# Nanobody mutations at a phosphatase surface

A tyrosine sits on a helix of the target phosphatase, just after an aspartate and a proline, in a site that also includes arginines and histidine-bearing loops. All structures and outcomes here came from computational prediction, and real binding may differ.

Target: MTAAPTRDELRDHLLTHRIAGAVATPREDNLRKYAMFAERDPYHLFGLEPERVWTQGDVIKLMADRAGVSADPKFRAGQDHIDVDLTLDGLDRFADRLGVARERRQRVLVATGHPSTLLAVHLAFATGLREAGCEVIEAGAGWSYQASAQVGRKRRSIAYFGGVGVTAEGGSLVHTHSARPIRAALASLAGDGEPLPDLVVADHGWCGGAGQTGIDAIGFADSNDPALFIGEAEGMVQVAVPLDDGIAPRHYTPMSRYVLARAGLSGAL

Starting nanobody: QVQLQESGGGLVQPGGSLRLSCAASGTIANIELMGWYRQAPGKERELVASISIDDELYYAESVEGRFTISRDNVKNTLYLQMNSLKPEDTAMYYCRDFDRNSWGQGTQVTVSS

Here is the predicted structure of the unmutated complex.
């Protein structure tokens, strides 16, 4: 009973657990974050440097097109949506890019800025890629930086769990939008004279920061995080998959199986 | 809506230090992003530093290493410690709650050359 779901079975699952459809992220939070992005707030840019000017209205239109949120600028509060068919189409494109990595035995860096919910999903991808003969890169392990306002306190570092890059602080894995870890990882490779990754599979600043440097980047993003979709529109991000990234980790398992099977990584089960 | 009040500005000589405070009328522990902006006469308002709910810090390049942003969630106060002040730091400094797009009225910092 470990077979990958069909597309219709996955659609029903995504809707049932509100990974897509009537998601928990409300309209007012979406609009607030789109405004922050439009003001080029660094926390919401995910390390991307968009070339065009994006107003909040422009972001609303893009997110309606790419994630299925309401396009109506007069809808200010309440239940917003992620179009489940856009999620499924995004997962297909995501899986197809993993399939290319498998066929070519590419160098892949896998990471997450949201380890509390997405670590297991990315572990499944890293495991599948490694077992298929890809090089799963653990660049910059142990690199650290000062996150606290005061020197010598709250150091954060890059750690790898089963081939998945995360940010650690004191014995905990932390949520972060920062692109500093991916920038440090890439700089470490360059400094050692090693090739950059062919692909980064990530979210948040790990994904956006990689895309900004010209590396193929694919990732997941919630409807309130427009950066990766903007990056996709400008060609810096190859696939941005719209979904609620705050759901209990076990509910992503059917999605992981669907992606792995389509990518030709199902033998790594 | 959060009301914000800055204090701690003043006149200081180059190389000196000031600590700005921004008292919030409500809890800031749940605010996703807060920050400090400054505006010199005839210039656009610029982001100086910000701090997220995740304690991710941003500093403008011109102040990196000299300024430190912090917050006290018990006192609901945002701080900006400004060291090694330069005449170029002269400006009105504003506290901002990004979540609610709320601004304080500002506090003047003047660094006399």
């Amino acid at each position: 009973m470990t077979a990958a779901p069909t597309r219709d079975e996955l659609r029903d699952h995504l809707l049932t657990h509100r990974i897509a459809g009537a998601v928990a992220t409300p309209r007012e939070d979406n609009l607030r974050k789109y405004a922050m992005f439009a003001e080029r707030d660094p926390y919401h840019l995910f390390g991307l440097e968009p070339e065009r000017v994006w107003t909040q209205g422009d972001v609303i239109k893009l997110m309606a097109d790419r994630a299925g949120v309401s396009a109506d600028p007069k809808f200010r509060a309440g239940q917003d949506h992620i179009d489940v068919d856009l999620t499924l189409d995004g997962l297909d494109r995501f899986a197809d890019r993993l399939g290319v990595a498998r066929e070519r035995r590419q160098r892949v860096l896998v990471a997450t800025g949201h380890p509390s919910t997405l670590l297991a999903v990315h572990l499944a991808f890293a495991t599948g890629l490694r077992e298929a003969g890809c090089e799963v890169i653990e660049a910059g392990a142990g690199w650290s930086y000062q996150a606290s306002a005061q020197v010598g306190r709250k150091r954060r570092s890059i750690a790898y769990f089963g081939g998945v890059g995360v940010t650690a602080e004191g014995g905990s894995l932390v949520h972060t939008h920062s692109a500093r870890p991916i920038r440090a990882a890439l700089a470490s490779l360059a400094g050692d004279g090693e090739p950059l990754p062919d692909l980064v599979v990530a979210d948040h600043g790990w994904c956006g920061g990689a895309g900004q440097t010209g590396i193929d980047a694919i990732g997941f993003a919630d409807s309130n995080d427009p950066a990766l979709f903007i990056g996709e529109a400008e060609g810096m991000v190859q696939v941005a998959v719209p979904l609620d990234d705050g759901i209990a980790p076990r509910h992503y398992t059917p999605m992981s199986r669907y992606v792995l099977a389509r990518a030709g990584l199902s033998g790594a089960l | 809506q959060v009301q914000l009040q800055e204090s701690g500005g003043g006149l200081v000589q180059p190389g000196g230090s000031l600590r700005l405070s921004c008292a919030a009328s409500g809890t800031i522990a749940n605010i996703e992003l807060m920050g400090w902006y400054r505006q010199a006469p005839g210039k656009e308002r610029e982001l100086v530093a910000s701090i997220s709910i995740d304690d991710e810090l941003y500093y403008a390049e011109s102040v990196e290493g000299r300024f430190t942003i912090s917050r006290d969630n018990v006192k609901n106060t945002l701080y900006l410690q400004m060291n090694s002040l330069k005449p170029e730091d002269t400006a009105m400094y504003y506290c901002r709650d990004f979540d609610r797009n709320s601004w304080g009225q500002g506090t003047q910092v003047t660094v006399s050359s």

Numbering is sequential along each chain and follows no antibody scheme. Each candidate was compared with the incumbent, the best design up to that point.

## CDR2 and CDR3

The first candidate carried Ser52→Leu/Asp99→Trp, in CDR2 and CDR3 respectively. The starting design had no reliable pose, so neither old residue had known contacts. The pair ranked worse. The model could not place this candidate either, leaving no structural explanation.

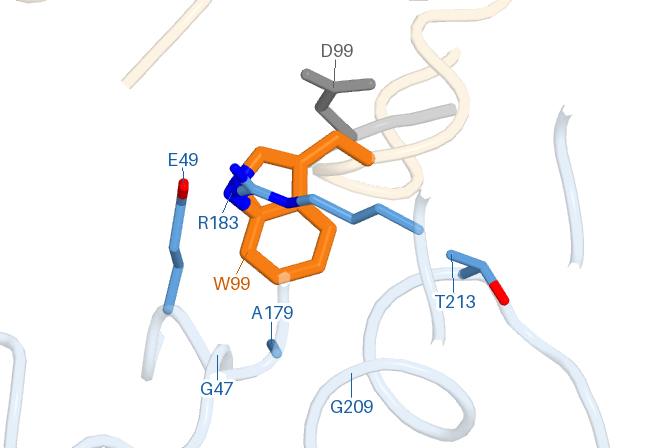
Asp99→Trp near target Glu49 and Arg183, with the old binder laid onto the new pose (old side chain gray, new one orange, target residues blue). Dashes in these pictures mark polar contacts in a single prediction; a bond that most other predictions lack is treated as absent in the text.

Leu57→Val shortened a CDR2 side chain, also without known contacts. The modelled interaction got stronger, and this became the incumbent. A credible pose emerged with Val57 against target Ser148. A compact, β-branched residue may suit that loop better, or may steady CDR2 itself.

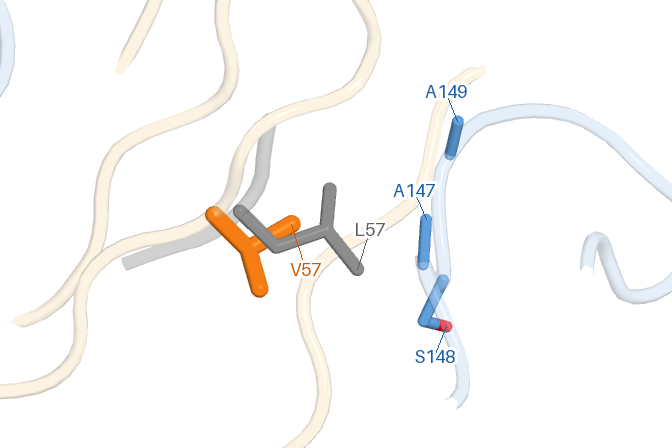
Leu57→Val beside target Ala147, Ser148 and Ala149.

## CDR2 facing target Tyr43 and Arg156

Ser50→Arg replaced a CDR2 serine that only grazed target Asp41. It was predicted to diminish binding greatly. The pose became uncertain, suggesting too little room for arginine despite the nearby negative charge.

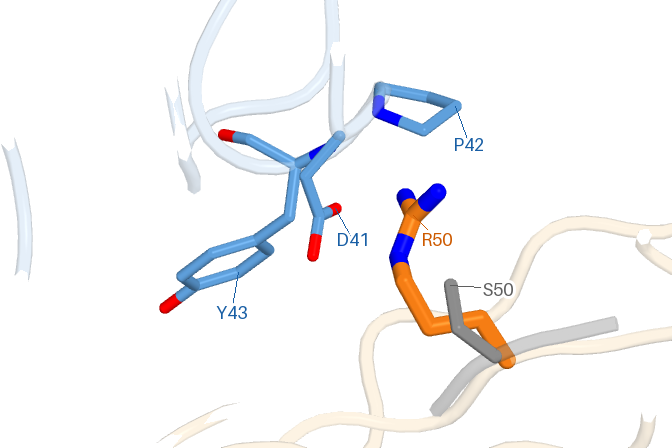
Ser50→Arg near target Asp41, Pro42 and Tyr43.

Glu56→Leu altered a CDR2 residue that lay against target Tyr43 and Ser178, formed a salt bridge with Arg156 and hydrogen-bonded to Thr176. This candidate ranked far worse and had no dependable pose. Leucine can make neither polar interaction, which probably explained the loss.

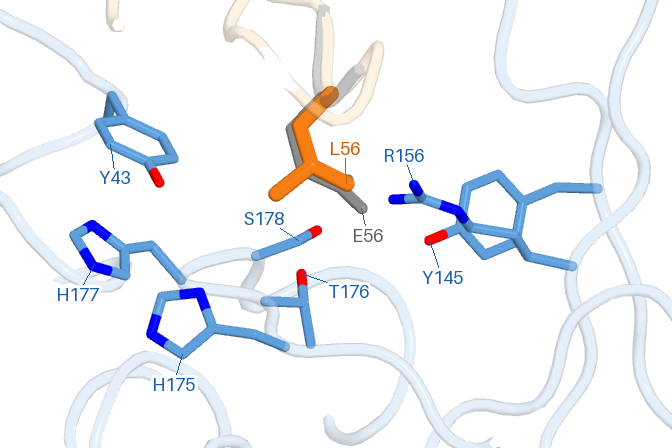
Glu56→Leu laid onto the earlier design's pose, among target Tyr43, Arg156, Thr176 and Ser178.

Ile53→Arg/Glu56→Asp shortened that same acid and replaced a CDR2 isoleucine that brushed target Tyr43. The modelled interaction got much stronger, and both mutations were carried forward.

Asp56 kept the bonds to target Arg156 and Thr176, packed against Tyr43 and Thr176, and added a hydrogen bond to the His177 backbone. Arg53 found no lasting partner. Binder Glu32 gained a hydrogen bond to target Tyr43 as binder Asp54 lost one. The shorter acid plausibly fitted the polar site better, although neither mutation was tested alone.

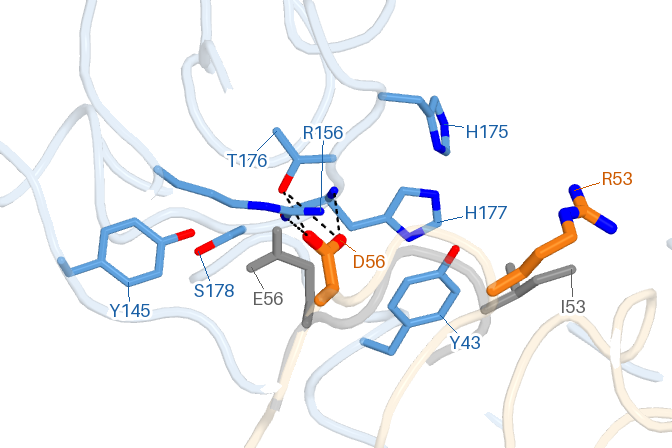
Ile53→Arg/Glu56→Asp with target Tyr43, Arg156, Thr176 and His177.

In Leu33→Val/Asp54→Ile, the old CDR1 leucine rested on target Tyr43, while the CDR2 aspartate hydrogen-bonded to His175 and, through its own backbone, to Arg156. The combination was expected to hurt.

Val33 still touched Tyr43. Ile54 kept the backbone bond and packed against target Tyr43, His175 and Thr176, but lost the hydrogen bond to His175. Binder Glu32 also lost its salt bridge with target Lys33, while binder Glu64 gained one with target Arg180. The added packing may not have repaid the lost polar contacts, though either mutation could have been responsible.

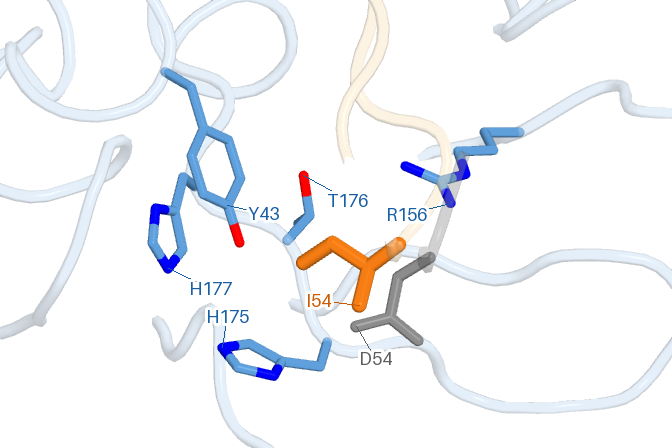
Asp54→Ile beside target Tyr43, Arg156, His175 and Thr176.

Asp56→Tyr put an aromatic ring in place of the acid bonded to target Arg156, Thr176 and His177. Predicted binding fell sharply. No reliable pose remained, probably because tyrosine lacked the charge and demanded more space.

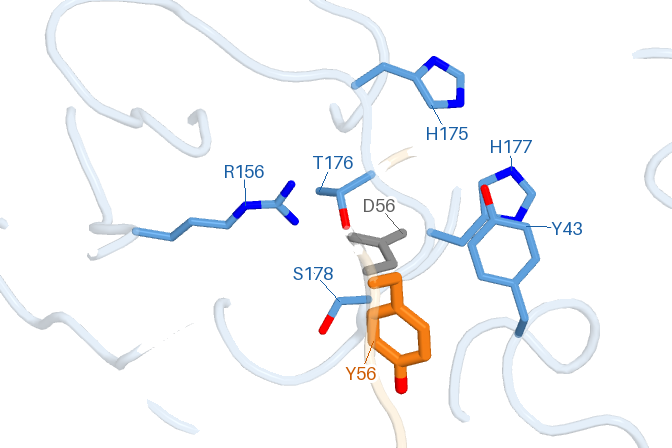
Asp56→Tyr among target Tyr43, Arg156, Thr176 and His177.

Ser52→His/Asp54→Tyr enlarged a serine that sat against target Tyr43 and the aspartate bonded to His175 and Arg156. The candidate ranked far worse, and the model could no longer settle on a pose. Crowding or loss of the acid could have been the cause, and the two mutations could not be separated.

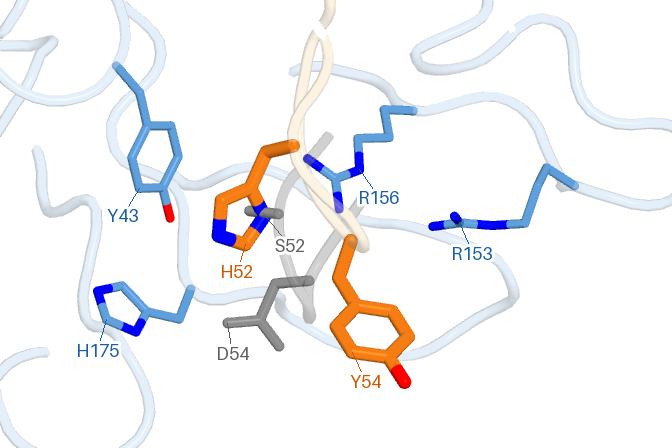
Ser52→His/Asp54→Tyr near target Tyr43, Arg153, Arg156 and His175.

## CDR1 and CDR3

Asn30→Asp added a negative charge at a CDR1 position with no persistent target contact. It ranked better and joined the incumbent. Asp30 made no steady contact either, so the contacts did not explain the gain.

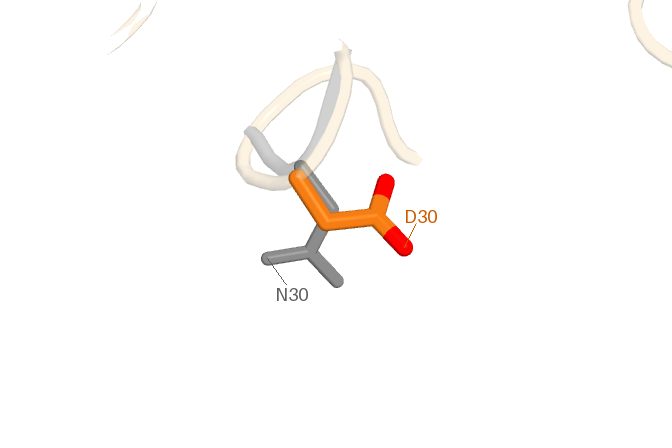
Asn30→Asp, with no target residue close enough to draw.

Arg100→Asp reversed the charge of a CDR3 residue that also lacked a regular partner on the target. The modelled interaction got weaker. Asp100 engaged nothing, while binder Glu32 lost its hydrogen bond to target Tyr43 and binder Asp55 stopped packing against target Arg153. The effect was presumably indirect.

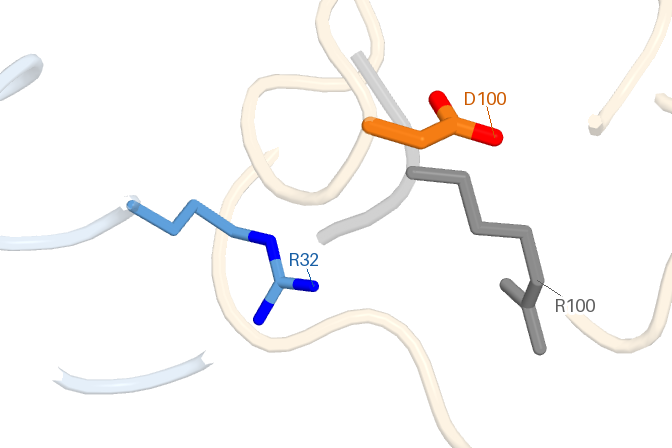
Arg100→Asp near target Arg32.

Phe98→Asn removed a CDR3 ring that leaned on target Met36. The mutation was predicted to boost binding and was kept. Asn98 still packed against Met36, although binder Asp54 no longer packed against target His175. The Met36 contact apparently needed no large hydrophobic group, but why asparagine was preferred remained unclear.

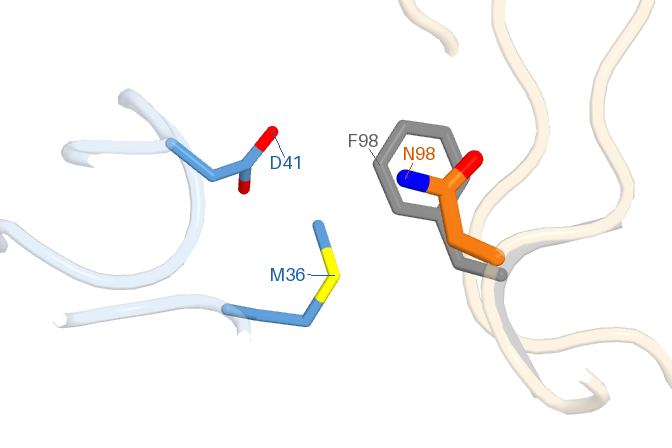
Phe98→Asn beside target Met36 and Asp41.

## CDR2 positions 56 and 58

Asp56→Met offered a flexible, neutral side chain in place of the acid linked to target Arg156, Thr176 and His177. It was expected to hurt badly. Met56 packed against target Tyr43, His177 and Ser178 but made none of the aspartate's polar bonds. Binder Asp54 lost its hydrogen bond to target His175, and binder Asp55 its salt bridge with target Arg153. New contacts formed at target Ala149, but evidently could not replace this polar network.

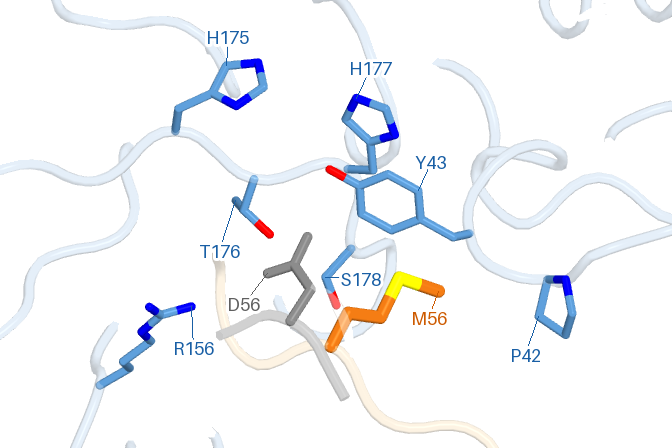
Asp56→Met among target Tyr43, Arg156, His177 and Ser178.

Tyr58→Arg exchanged a CDR2 ring that lay across target Pro42 and Tyr43. The result ranked far worse. Arg58 hydrogen-bonded to the backbone of target Glu39 and packed against Glu39, Asp41 and Pro42 in a shifted pose. Binder Leu33 left target Tyr43, and framework Leu47 left Pro42. The ring had probably helped hold these nonpolar contacts in register.

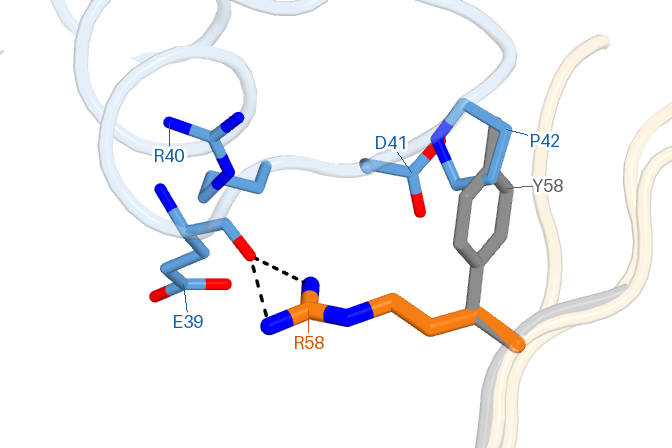
Tyr58→Arg near target Glu39, Asp41 and Pro42, with the old binder laid onto the new pose.

Asp56→Val substituted a small hydrophobic residue for the acidic partner of target Arg156, Thr176 and His177. The modelled interaction became much weaker, with no trustworthy pose. Valine is close to aspartate in size, so the missing carboxylate was a likelier cause than bulk.

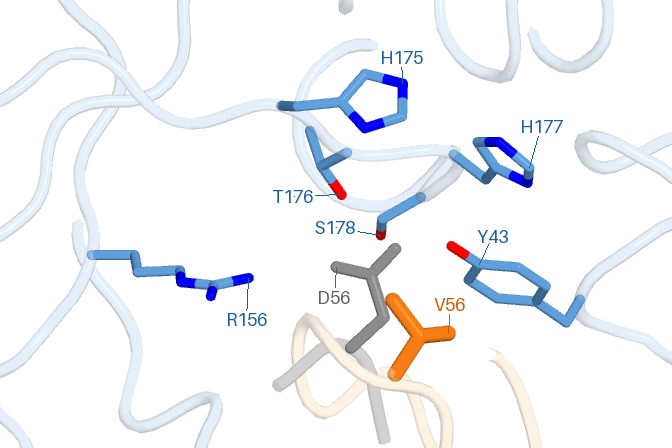
Asp56→Val among target Tyr43, Arg156, Thr176 and His177.

## CDR1 position 30

Asp30→Asn restored the original residue where aspartate had no steady contact. The ranking was essentially unchanged, and the incumbent stayed. Asn30 again had no stable partner, and the tie cast doubt on the earlier gain from aspartate.

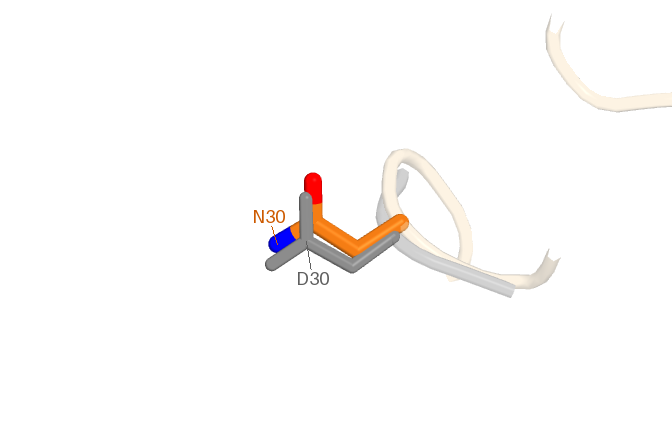
Asp30→Asn, with no target residue near enough to show.

## The whole interface

The best design carried Asn30→Asp/Ile53→Arg/Glu56→Asp/Leu57→Val/Phe98→Asn. It ranked far better than the start and had a confidently predicted interface.

Final nanobody: QVQLQESGGGLVQPGGSLRLSCAASGTIADIELMGWYRQAPGKERELVASISRDDDVYYAESVEGRFTISRDNVKNTLYLQMNSLKPEDTAMYYCRDNDRNSWGQGTQVTVSS

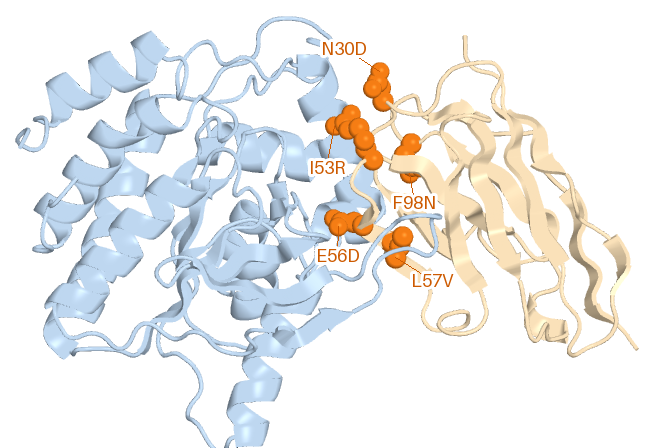
The final complex, with the target pale blue, the binder pale orange and side chains that differ from the start as orange spheres.

The predictions favored an acidic CDR2 facing the target's basic and polar residues. Binder position 56 had the clearest need: a carboxylate, probably best as aspartate, to meet target Arg156, Thr176 and the His177 backbone. Beside it, binder Asp54 bonded to target His175 and binder Asp55 paired with target Arg153.

Target Pro42 and Tyr43 formed the main packing surface, favoring the binder's Tyr58 ring, supported by Leu33, Leu47 and Ser52. Compact residues suited the flanks, with binder Val57 on target Ser148 and binder Asn98 on target Met36. Further salt bridges, never mutated in isolation, joined binder Glu32 to target Arg32 and Lys33, binder Asp99 to target Arg32, and binder Arg96 to target Glu39.

The predictions argued against hydrophobic or aromatic residues at binder position 56, arginine at 50 or 58, and aspartate at 100. Less certainly, they also favored keeping position 52 small and position 54 acidic.